A phenylalanine on an edge of β-structure is the most distinctive feature of this site: a flat, greasy ring exposed on the surface of the target, a PIN domain-containing protein from Cytophagales. Around it lie leucines and an isoleucine from neighbouring helices, and beyond them a fringe of charged residues, both lysines and acids. A binder has to cover the greasy part and answer the charges. Every structure and every binding effect described here is computed, not measured in a laboratory.

Target sequence: MINRVVVDTNLWISFLITRKYSFLETLINSNKIKLLFSSELLTEFIEVAKRPKFKSYFNESDLDRILQFMKEFSELIEIQSDVHLCRDENDDFLINLCIDGNANYLLTGDHDLLSIGVINNTKIVSYGDFMEEMSLH

Starting binder: DFDEYEREFKKVLEENLPGKPEKREEILRMFREAMKKAKSPGRRKLFKALYPLMIEFIKEGEFGFVFSLLSFLL

Here is the predicted structure of the unmutated complex.
């Protein structure tokens, strides 16, 4: 079974800055997960990445590398759903991406999203809890 | 549909990179190829979403971001 996984914007920023996403690479190369994205997610990622407080932590090569990783290992989902569940309406696109992409996991550190817990078949978890769960068999 | 995007992109590129015609030509070639590859509705929406960001980056002199976004779209 291949798990379909959405990574939230802030976690992508964390991966860009820390360069620590080899765990995901391992799962992808083992055919255990597939990543999902949308134009909304990518647009937000770029807009956040260009902010001065983040831009000083990575160079052009880092950005190119993570964008090529997303291009190679993510499926583009066209969001068509319009569900409104989040306290911050700016996060509703993540929920709708999960719905339209048939996601099994949404990875996030956002407490408001984590407090939702589950939407349809999507389990909303931290990256740390996800790593723990994927390591168990 | 994309004709106005190409015309604006070329104009903004010429205004912000006037002394480097070979670099402008390379960026414009990549832009045209990315437009050609945007066939499906989802890919066209993605291209349209990234287009204003590329325009902003050209105006800011952030050509590394422009290259990375175009490379992503190709």
């Amino acid at each position: 079974m291949i798990n379909r996984v959405v990574v939230d914007t802030n976690l992508w920023i964390s991966f860009l800055i820390t360069r620590k996403y080899s765990f995901l690479e391992t799962l992808i190369n083992s055919n255990k997960i597939k990543l999902l994205f949308s134009s909304e997610l990518l647009t937000e990622f770029i807009e956040v990445a260009k902010r001065p407080k983040f831009k000083s932590y990575f160079n052009e090569s880092d950005l190119d590398r993570i964008l090529q990783f997303m291009k190679e290992f993510s499926e583009l989902i066209e969001i068509q759903s319009d569900v409104h569940l989040c306290r911050d309406e700016n996060d509703d696109f993540l929920i709708n991406l999960c719905i339209d992409g048939n996601a099994n996991y949404l990875l996030t550190g956002d407490h408001d999203l984590l407090s939702i817990g589950v939407i349809n078949n999507t389990k909303i978890v931290s990256y740390g809890d996800f790593m723990e769960e994927m390591s168990l068999h | 549909d994309f004709d106005e995007y190409e015309r604006e992109f070329k104009k903004v590129l010429e205004e912000n990179l006037p002394g480097k015609p070979e670099k402008r030509e390379e960026i414009l070639r990549m832009f045209r190829e990315a437009m050609k590859k945007a066939k499906s509705p989802g890919r066209r929406k993605l291209f349209k979403a990234l287009y204003p960001l590329m325009i902003e980056f050209i105006k800011e002199g952030e050509f590394g971001f422009v290259f990375s976004l175009l490379s992503f779209l190709l």

The exposed ring is the target's Phe37. The binder is a 74-residue minibinder that meets it with two helices, the third and the fourth. On helix 3, Leu46, Leu50 and Leu53 pack on the target's greasy surface, while Lys45 and Glu56 pair with the target's Glu40 and Lys50. On helix 4, Phe72 covers Phe37 and its neighbours. Each mutant below is compared with the parent, the best design so far. Before reading each outcome, try to guess it from the chemistry.

### Leu46 to Tyr

Binder Leu46, on helix 3, packs on the target's Phe37 and Ser39. The replacement brings a larger ring with a polar hydroxyl.

By the model's reckoning, the Leu46 to Tyr mutant is a far weaker binder than the parent, which stays unchanged. Tyr46 packs on target Ser38, Ser39, Leu42 and Leu76 but loses Phe37, and binder Phe72 loses Phe37 and Met70. The larger, more polar side chain probably fits this greasy spot poorly.

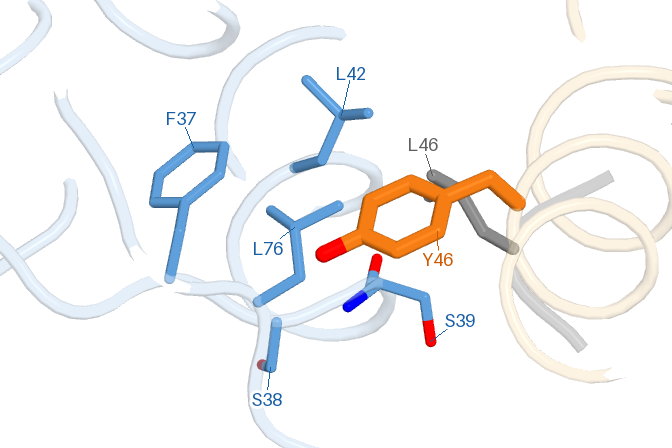
Binder Leu46 (gray) and its replacement Tyr (orange), with target Phe37, Ser38, Ser39, Leu42 and Leu76 in blue. In every panel, a dashed line is a polar contact in that particular model; only those that persist from model to model count as bonds in the text.

### Leu46 to Phe, Leu50 to Ser, Leu74 to Phe

Three replacements arrive together. In the parent, Leu46 packs on target Phe37 and Ser39, Leu50 packs on target Leu42, and Leu74, in the loop after helix 4, only grazes target Lys71.

The triple mutant's predicted engagement with the target likely fades, and by a large margin, so the parent is kept. The model finds no reliable placement for this binder, leaving no new contacts to read. Swapping a greasy leucine for small, polar serine at 50 may contribute, but the three effects cannot be separated.

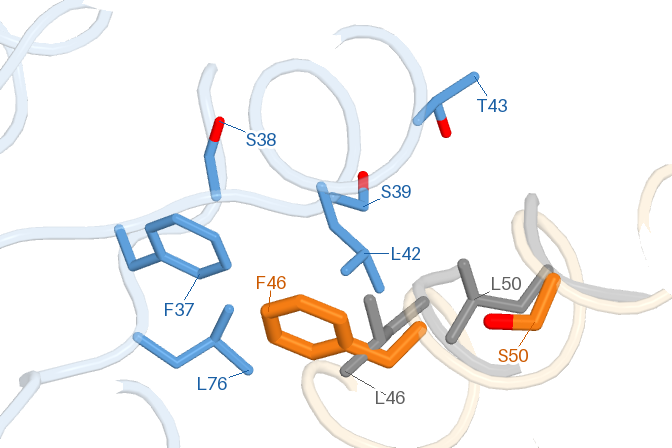
Binder Leu46 to Phe and Leu50 to Ser, near target Phe37, Ser38, Ser39, Leu42, Thr43 and Leu76.

### Phe57 to Tyr

Binder Phe57, further along helix 3, packs on the target's Ile46 and Lys50. Tyrosine keeps the ring and adds a hydroxyl.

If the binder takes on Phe57 to Tyr, its engagement with the target is predicted to be enhanced, and this mutant becomes the new parent. Tyr57 still packs on Ile46 and Lys50. Nearby, binder Glu56 now packs on Lys50, and binder Glu60 forms a salt bridge with target Lys55. A ring with some polarity plausibly suits a spot that is part greasy, part charged.

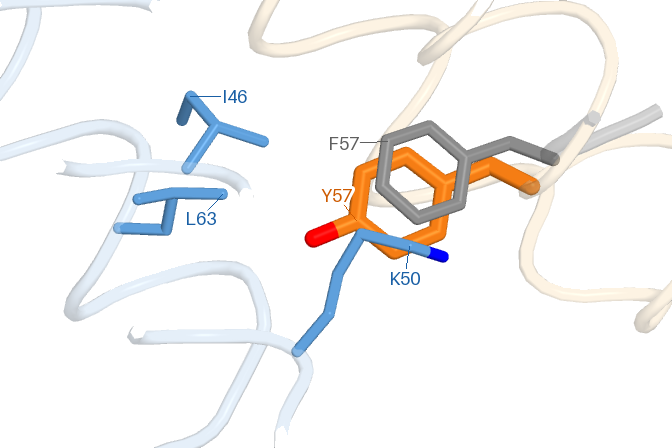
Binder Phe57 to Tyr, beside target Ile46, Lys50 and Leu63.

### Glu60 to Asp, Glu62 to Asp, Leu69 to Met

In the parent, Glu60 at the end of helix 3 forms salt bridges with target Lys50 and Lys55. Glu62, in the following loop, pairs with Lys55, and Leu69 on helix 4 packs on target Ile46. All three are replaced at once.

Together, these replacements within the binding region are predicted to disfavor binding strongly, and the parent stands. Asp60 keeps Lys50 but loses Lys55, while Asp62 and Met69 hold their old partners. Binder Leu46 also loses Phe37. Aspartate's shorter side chain may explain the lost salt bridge, though no single replacement can be blamed for the result.

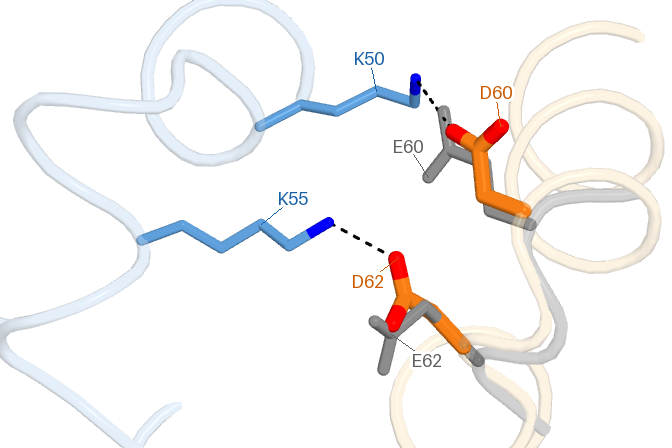
Binder Glu60 to Asp and Glu62 to Asp, facing target Lys50 and Lys55.

### Gly42 to Val, Ala49 to Ile, Leu53 to Asn

All three positions lie on helix 3. Gly42 grazes target Leu76 and Glu78, Ala49 grazes Ser39 and Thr43, and Leu53 packs firmly on Thr43 and Ile46.

For this triple mutant, we'd expect binding to be far weaker than the parent's, and the parent is retained. Again the model reaches no dependable placement, so there are no new contacts to compare. Polar asparagine is a doubtful partner for Ile46, but the added bulk at 42 and 49 could matter just as much.

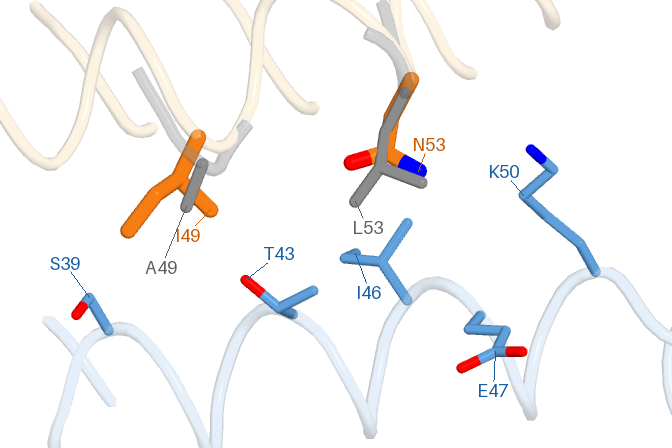
Binder Ala49 to Ile and Leu53 to Asn, near target Ser39, Thr43, Ile46, Glu47 and Lys50.

### Leu69 to Phe

Binder Leu69, on helix 4, packs on target Ile46. Phenylalanine is also greasy, but larger.

By the model's reckoning, the Leu69 to Phe mutant is a weaker binder than the parent, which remains in place. Phe69 keeps Ile46 and adds target Leu67, and binder Ser68 gains a hydrogen bond to target Asp64. Elsewhere, binder Leu53 loses Thr43, and Glu56 and Glu60 lose contacts with Lys50. The bigger ring may gain locally while disturbing its neighbours.

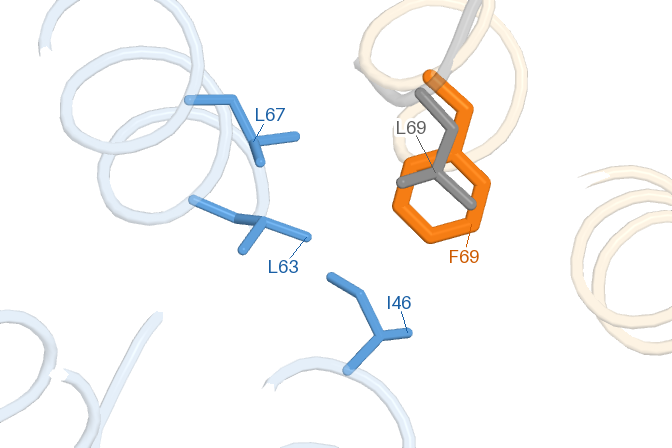
Binder Leu69 to Phe, with target Ile46, Leu63 and Leu67.

### Lys45 to Gly

Binder Lys45, on helix 3, forms a salt bridge with the target's Glu40. Glycine removes the side chain entirely.

The Lys45 to Gly mutant's predicted engagement with the target likely remains steady. With no gain to carry forward, the parent keeps its lysine. Gly45 makes no lasting contact with the target, so this salt bridge probably adds little overall.

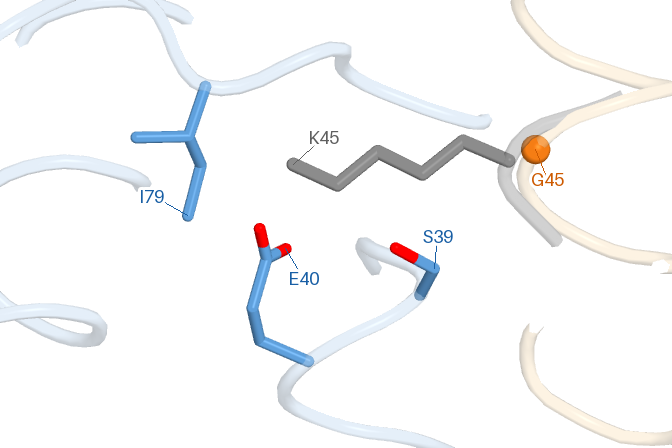
Binder Lys45 to Gly, near target Ser39, Glu40 and Ile79.

### Phe72 to Leu

Binder Phe72, on helix 4, has the broadest reach in the interface, packing on target Phe37, Leu42, Leu67, Met70 and Lys71. Leucine is greasy too, but smaller and not aromatic.

If the binder takes on Phe72 to Leu, its engagement with the target is predicted to be badly impaired, so the parent is unchanged. No trustworthy placement emerges for the mutant. The likely reason is that leucine is too small to replace the ring's broad coverage.

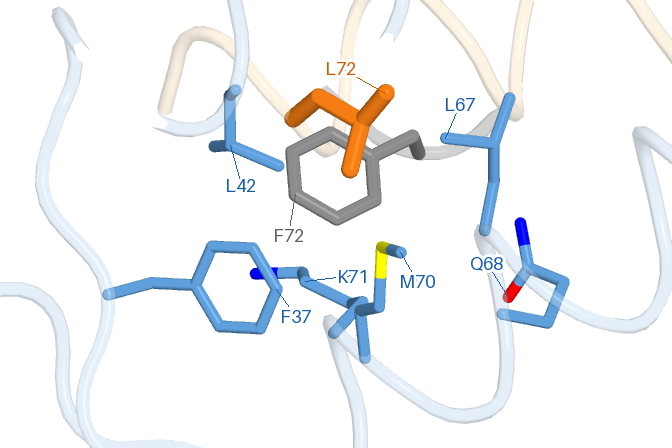
Binder Phe72 to Leu, among target Phe37, Leu42, Leu67, Gln68, Met70 and Lys71.

### Ser68 to Tyr

Binder Ser68, a small residue on helix 4, packs on the target's Asp64. Tyrosine puts a large ring in its place.

Ser68 to Tyr within the binding region is predicted to disfavor binding strongly, and the parent is kept. The model cannot place this mutant with confidence. Tyrosine's bulk is the simplest suspect where a small side chain sat close to the target.

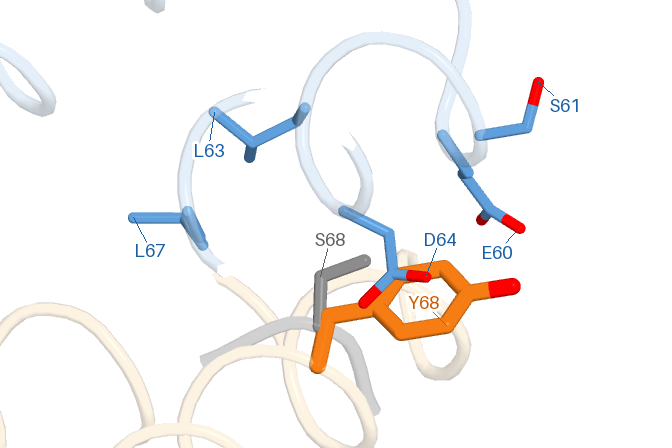
Binder Ser68 to Tyr, near target Glu60, Ser61, Leu63, Asp64 and Leu67.

### Gly42 to Ala

Binder Gly42, near the start of helix 3, only grazes target Leu76 and Glu78. Alanine adds a single methyl group.

For the Gly42 to Ala mutant, we'd expect binding to be stronger than the parent's, and it becomes the new parent. Ala42 now packs on Leu76 and Glu78, and binder Leu46 reaches Leu76 as well. A small greasy group probably fills the space beside Leu76 without crowding it.

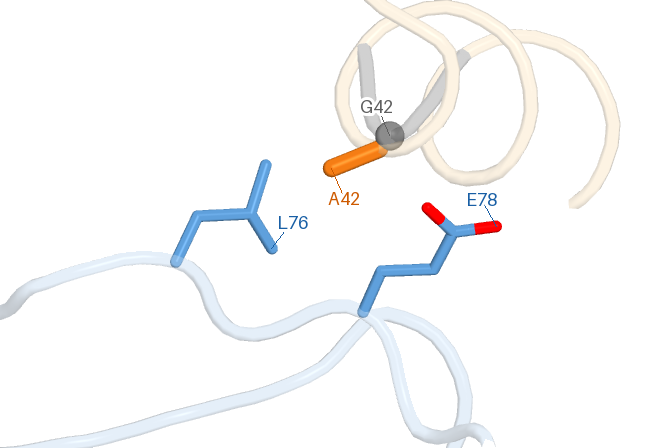
Binder Gly42 to Ala, beside target Leu76 and Glu78.

### Leu53 to Gly

Binder Leu53, in the middle of the helix 3 contact surface, packs on target Thr43 and Ile46. Glycine leaves nothing to pack.

By the model's reckoning, the Leu53 to Gly mutant is a weaker binder than the parent, which stays. Gly53 has no steady contact with the target. Binder Tyr57 also loses Ile46, Arg43 loses Leu76, and Glu62 loses its salt bridge with Lys55. Losing the greasy side chain over Ile46 is the likely cause.

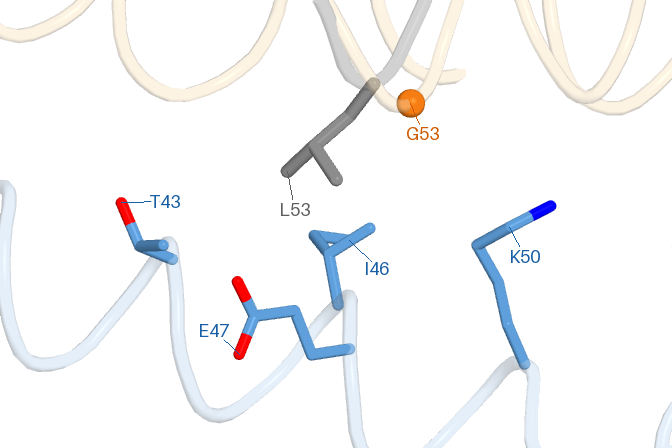
Binder Leu53 to Gly, near target Thr43, Ile46, Glu47 and Lys50.

### Ser71 to Arg

Binder Ser71, late in helix 4, forms a hydrogen bond to target Gln68, and its backbone forms another to target Lys71. Arginine is long and positively charged.

The Ser71 to Arg mutant's predicted engagement with the target likely intensifies, and it becomes the new parent. Arg71 forms a salt bridge with target Asp64 and keeps the backbone hydrogen bond to Lys71. Matching a positive charge to the target's acid plausibly accounts for the gain.

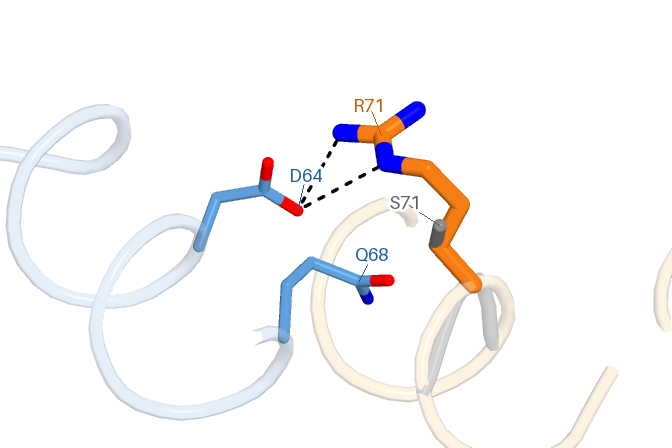
Binder Ser71 to Arg, facing target Asp64 and Gln68.

### Phe65 to Ser, Ser68 to Ala, Leu74 to Ile

In the parent, Phe65 on helix 4 packs on target Phe58, Asn59, Glu60 and Leu63. Ser68 packs on Asp64, and Leu74 grazes Lys71. All three are replaced together.

If the binder takes on these three replacements, its engagement with the target is predicted to be enhanced, and the triple mutant becomes the new parent. Ser65 barely meets Glu60 and Leu63, Ala68 packs on Leu63 and Asp64, and Ile74 still only grazes Lys71. The backbone of binder Gly64 gains a hydrogen bond to Glu60, and Arg71 packs on Asp64 and Gln68. With so much of Phe65's packing gone, the contacts don't clearly explain the gain, nor show which replacement earns it.

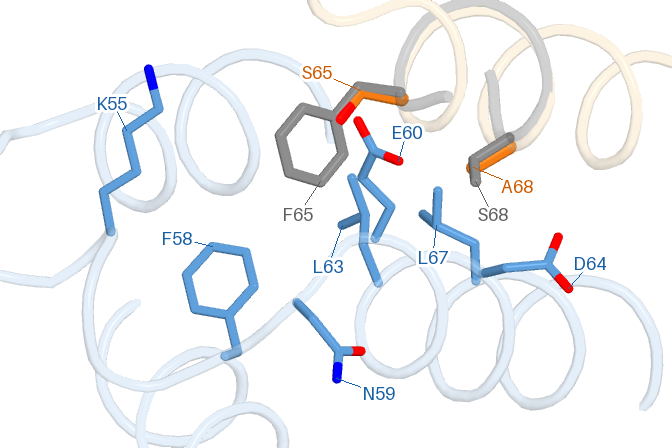
Binder Phe65 to Ser and Ser68 to Ala, near target Lys55, Phe58, Asn59, Glu60, Leu63, Asp64 and Leu67.

### Pro41 to His, Leu46 to Thr, Leu50 to Phe

These positions line the first half of helix 3. Pro41 grazes target Glu78, Leu46 packs on Phe37, Ser39 and Leu76, and Leu50 packs on Leu42.

Together, these replacements are predicted to disfavor binding to the target strongly, and the parent holds. His41 packs on Glu78, and Phe50 packs on Leu42 and Ile46. Thr46, however, touches Ser39, Leu42 and Leu76 only lightly, and both it and binder Phe72 lose Phe37. Threonine's smaller, more polar side chain may weaken the greasy core, but the result belongs to all three.

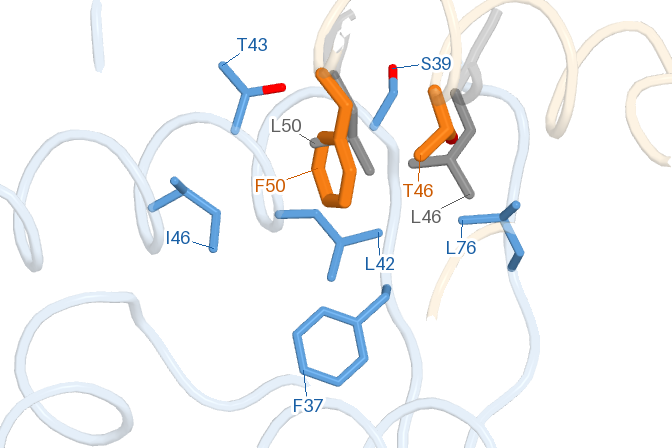
Binder Leu46 to Thr and Leu50 to Phe, with target Phe37, Ser39, Leu42, Thr43, Ile46 and Leu76.

### Glu56 to Thr

Binder Glu56, on helix 3, both packs on target Lys50 and forms a salt bridge with it. Threonine is shorter and uncharged.

For the Glu56 to Thr mutant, we'd expect binding to be weaker than the parent's, so the parent remains. Thr56 merely brushes Lys50. Loss of the negative charge opposite this lysine is the likely reason.

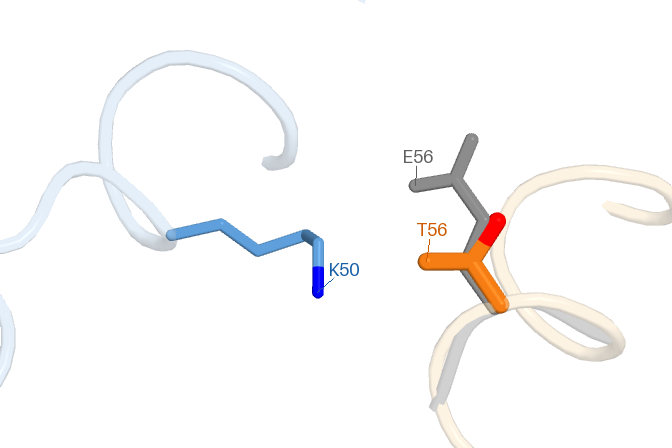
Binder Glu56 to Thr, opposite target Lys50.

### Ala49 to Val

Binder Ala49, on the face of helix 3 turned towards the target, lightly touches Ser39 and Thr43. Valine is only modestly larger.

By the model's reckoning, the Ala49 to Val mutant is a far weaker binder than the parent, which is kept. Val49 shows the same light contacts, so they don't explain the drop. Tight space around this position is one possibility.

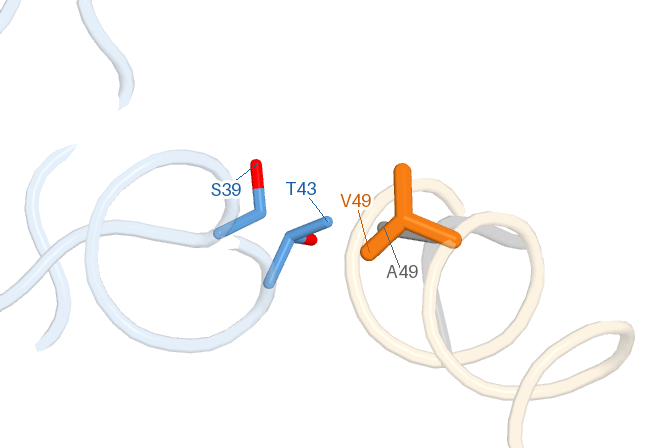
Binder Ala49 to Val, near target Ser39 and Thr43.

### Ala42 to Tyr, Leu46 to Trp, Tyr57 to Asp

Three helix 3 positions change together. Ala42 packs on target Leu76, Leu46 on Phe37, Ser39 and Leu76, and Tyr57 on Ile46 and Lys50.

This triple mutant's predicted engagement with the target likely fades, again by a large margin, and the parent is retained. The whole binder shifts on the target. Tyr42's side chain forms hydrogen bonds to the backbone of target Lys71 and Ser74, Trp46 packs on Leu42 and Leu76, and Asp57 forms a salt bridge with Lys50. In exchange, binder Lys45 loses Glu40 and Glu56 loses Lys50. The two much larger side chains may force the shift, though the separate effects remain unknown.

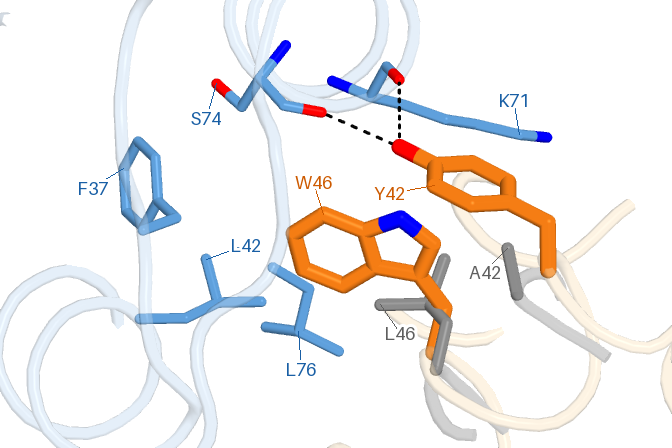
Binder Ala42 to Tyr and Leu46 to Trp, with the old binder laid onto the new pose, near target Phe37, Leu42, Lys71, Ser74 and Leu76.

### Phe72 to Gln

Binder Phe72 still packs on target Phe37, Leu42, Leu67, Met70 and Lys71. Glutamine is polar and has no ring.

If the binder takes on Phe72 to Gln, its engagement with the target is predicted to be impaired, and the parent stays. Gln72 packs only on Leu42. Binder Leu46 also loses Phe37, and Ala68 loses Leu63. A polar chain probably cannot replace the greasy ring's coverage.

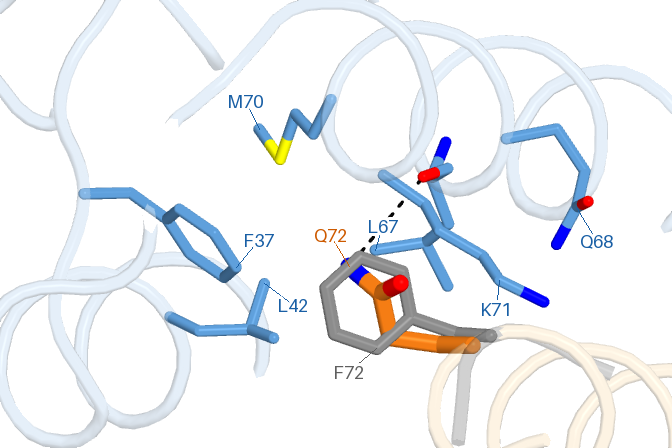
Binder Phe72 to Gln, among target Phe37, Leu42, Leu67, Gln68, Met70 and Lys71.

### The best design and what the target wants

The best design is the parent left standing after this last mutant. It carries Ala42, Tyr57, Ser65, Ala68, Arg71 and Ile74, and is predicted to bind far more strongly than the starting binder.

Final binder: DFDEYEREFKKVLEENLPGKPEKREEILRMFREAMKKAKSPARRKLFKALYPLMIEYIKEGEFGSVFALLRFLI

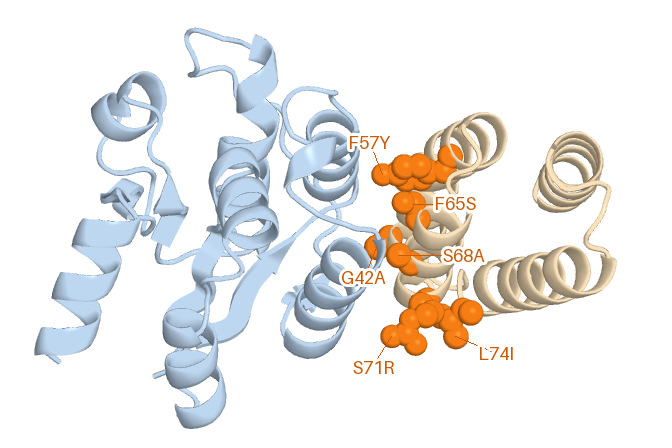
The whole final complex, with the target in pale blue, the binder in pale orange, and the side chains that differ from the start as orange spheres.

The predictions favor a greasy centre on the binder. Phe72 is its clearest anchor: neither leucine nor glutamine substitutes for it over the target's Phe37 and the residues around it. Leucine at 46 is favored over tyrosine, and every combination that changes it also fares far worse. Leu53 is worth keeping over Ile46, as the glycine mutant shows. Leu50 looks similar, but it is only ever changed in company. At 69, leucine is favored over the larger phenylalanine.

Size matters where the helices run close to the target. Alanine at 42 is favored over glycine, while larger residues there appear only in failing combinations. Ala49 should stay small, since even valine is predicted to cost a great deal. Position 68 does not welcome tyrosine; alanine is accepted there, as part of a favorable trio with Ser65 and Ile74 whose shares are unknown.

Around the rim, charge should be matched. Glu56 suits the target's Lys50, and Arg71 suits its Asp64. Glu60 and Glu62 face Lys50 and Lys55, and shortening both, alongside a change at 69, goes badly. Not every salt bridge counts equally, though: Lys45 can go with little predicted change. At 57, where greasy and charged surfaces meet, tyrosine is favored over phenylalanine. What to avoid, then, is polarity in the greasy centre, bulk at the tight positions, and the loss of negative charge opposite Lys50.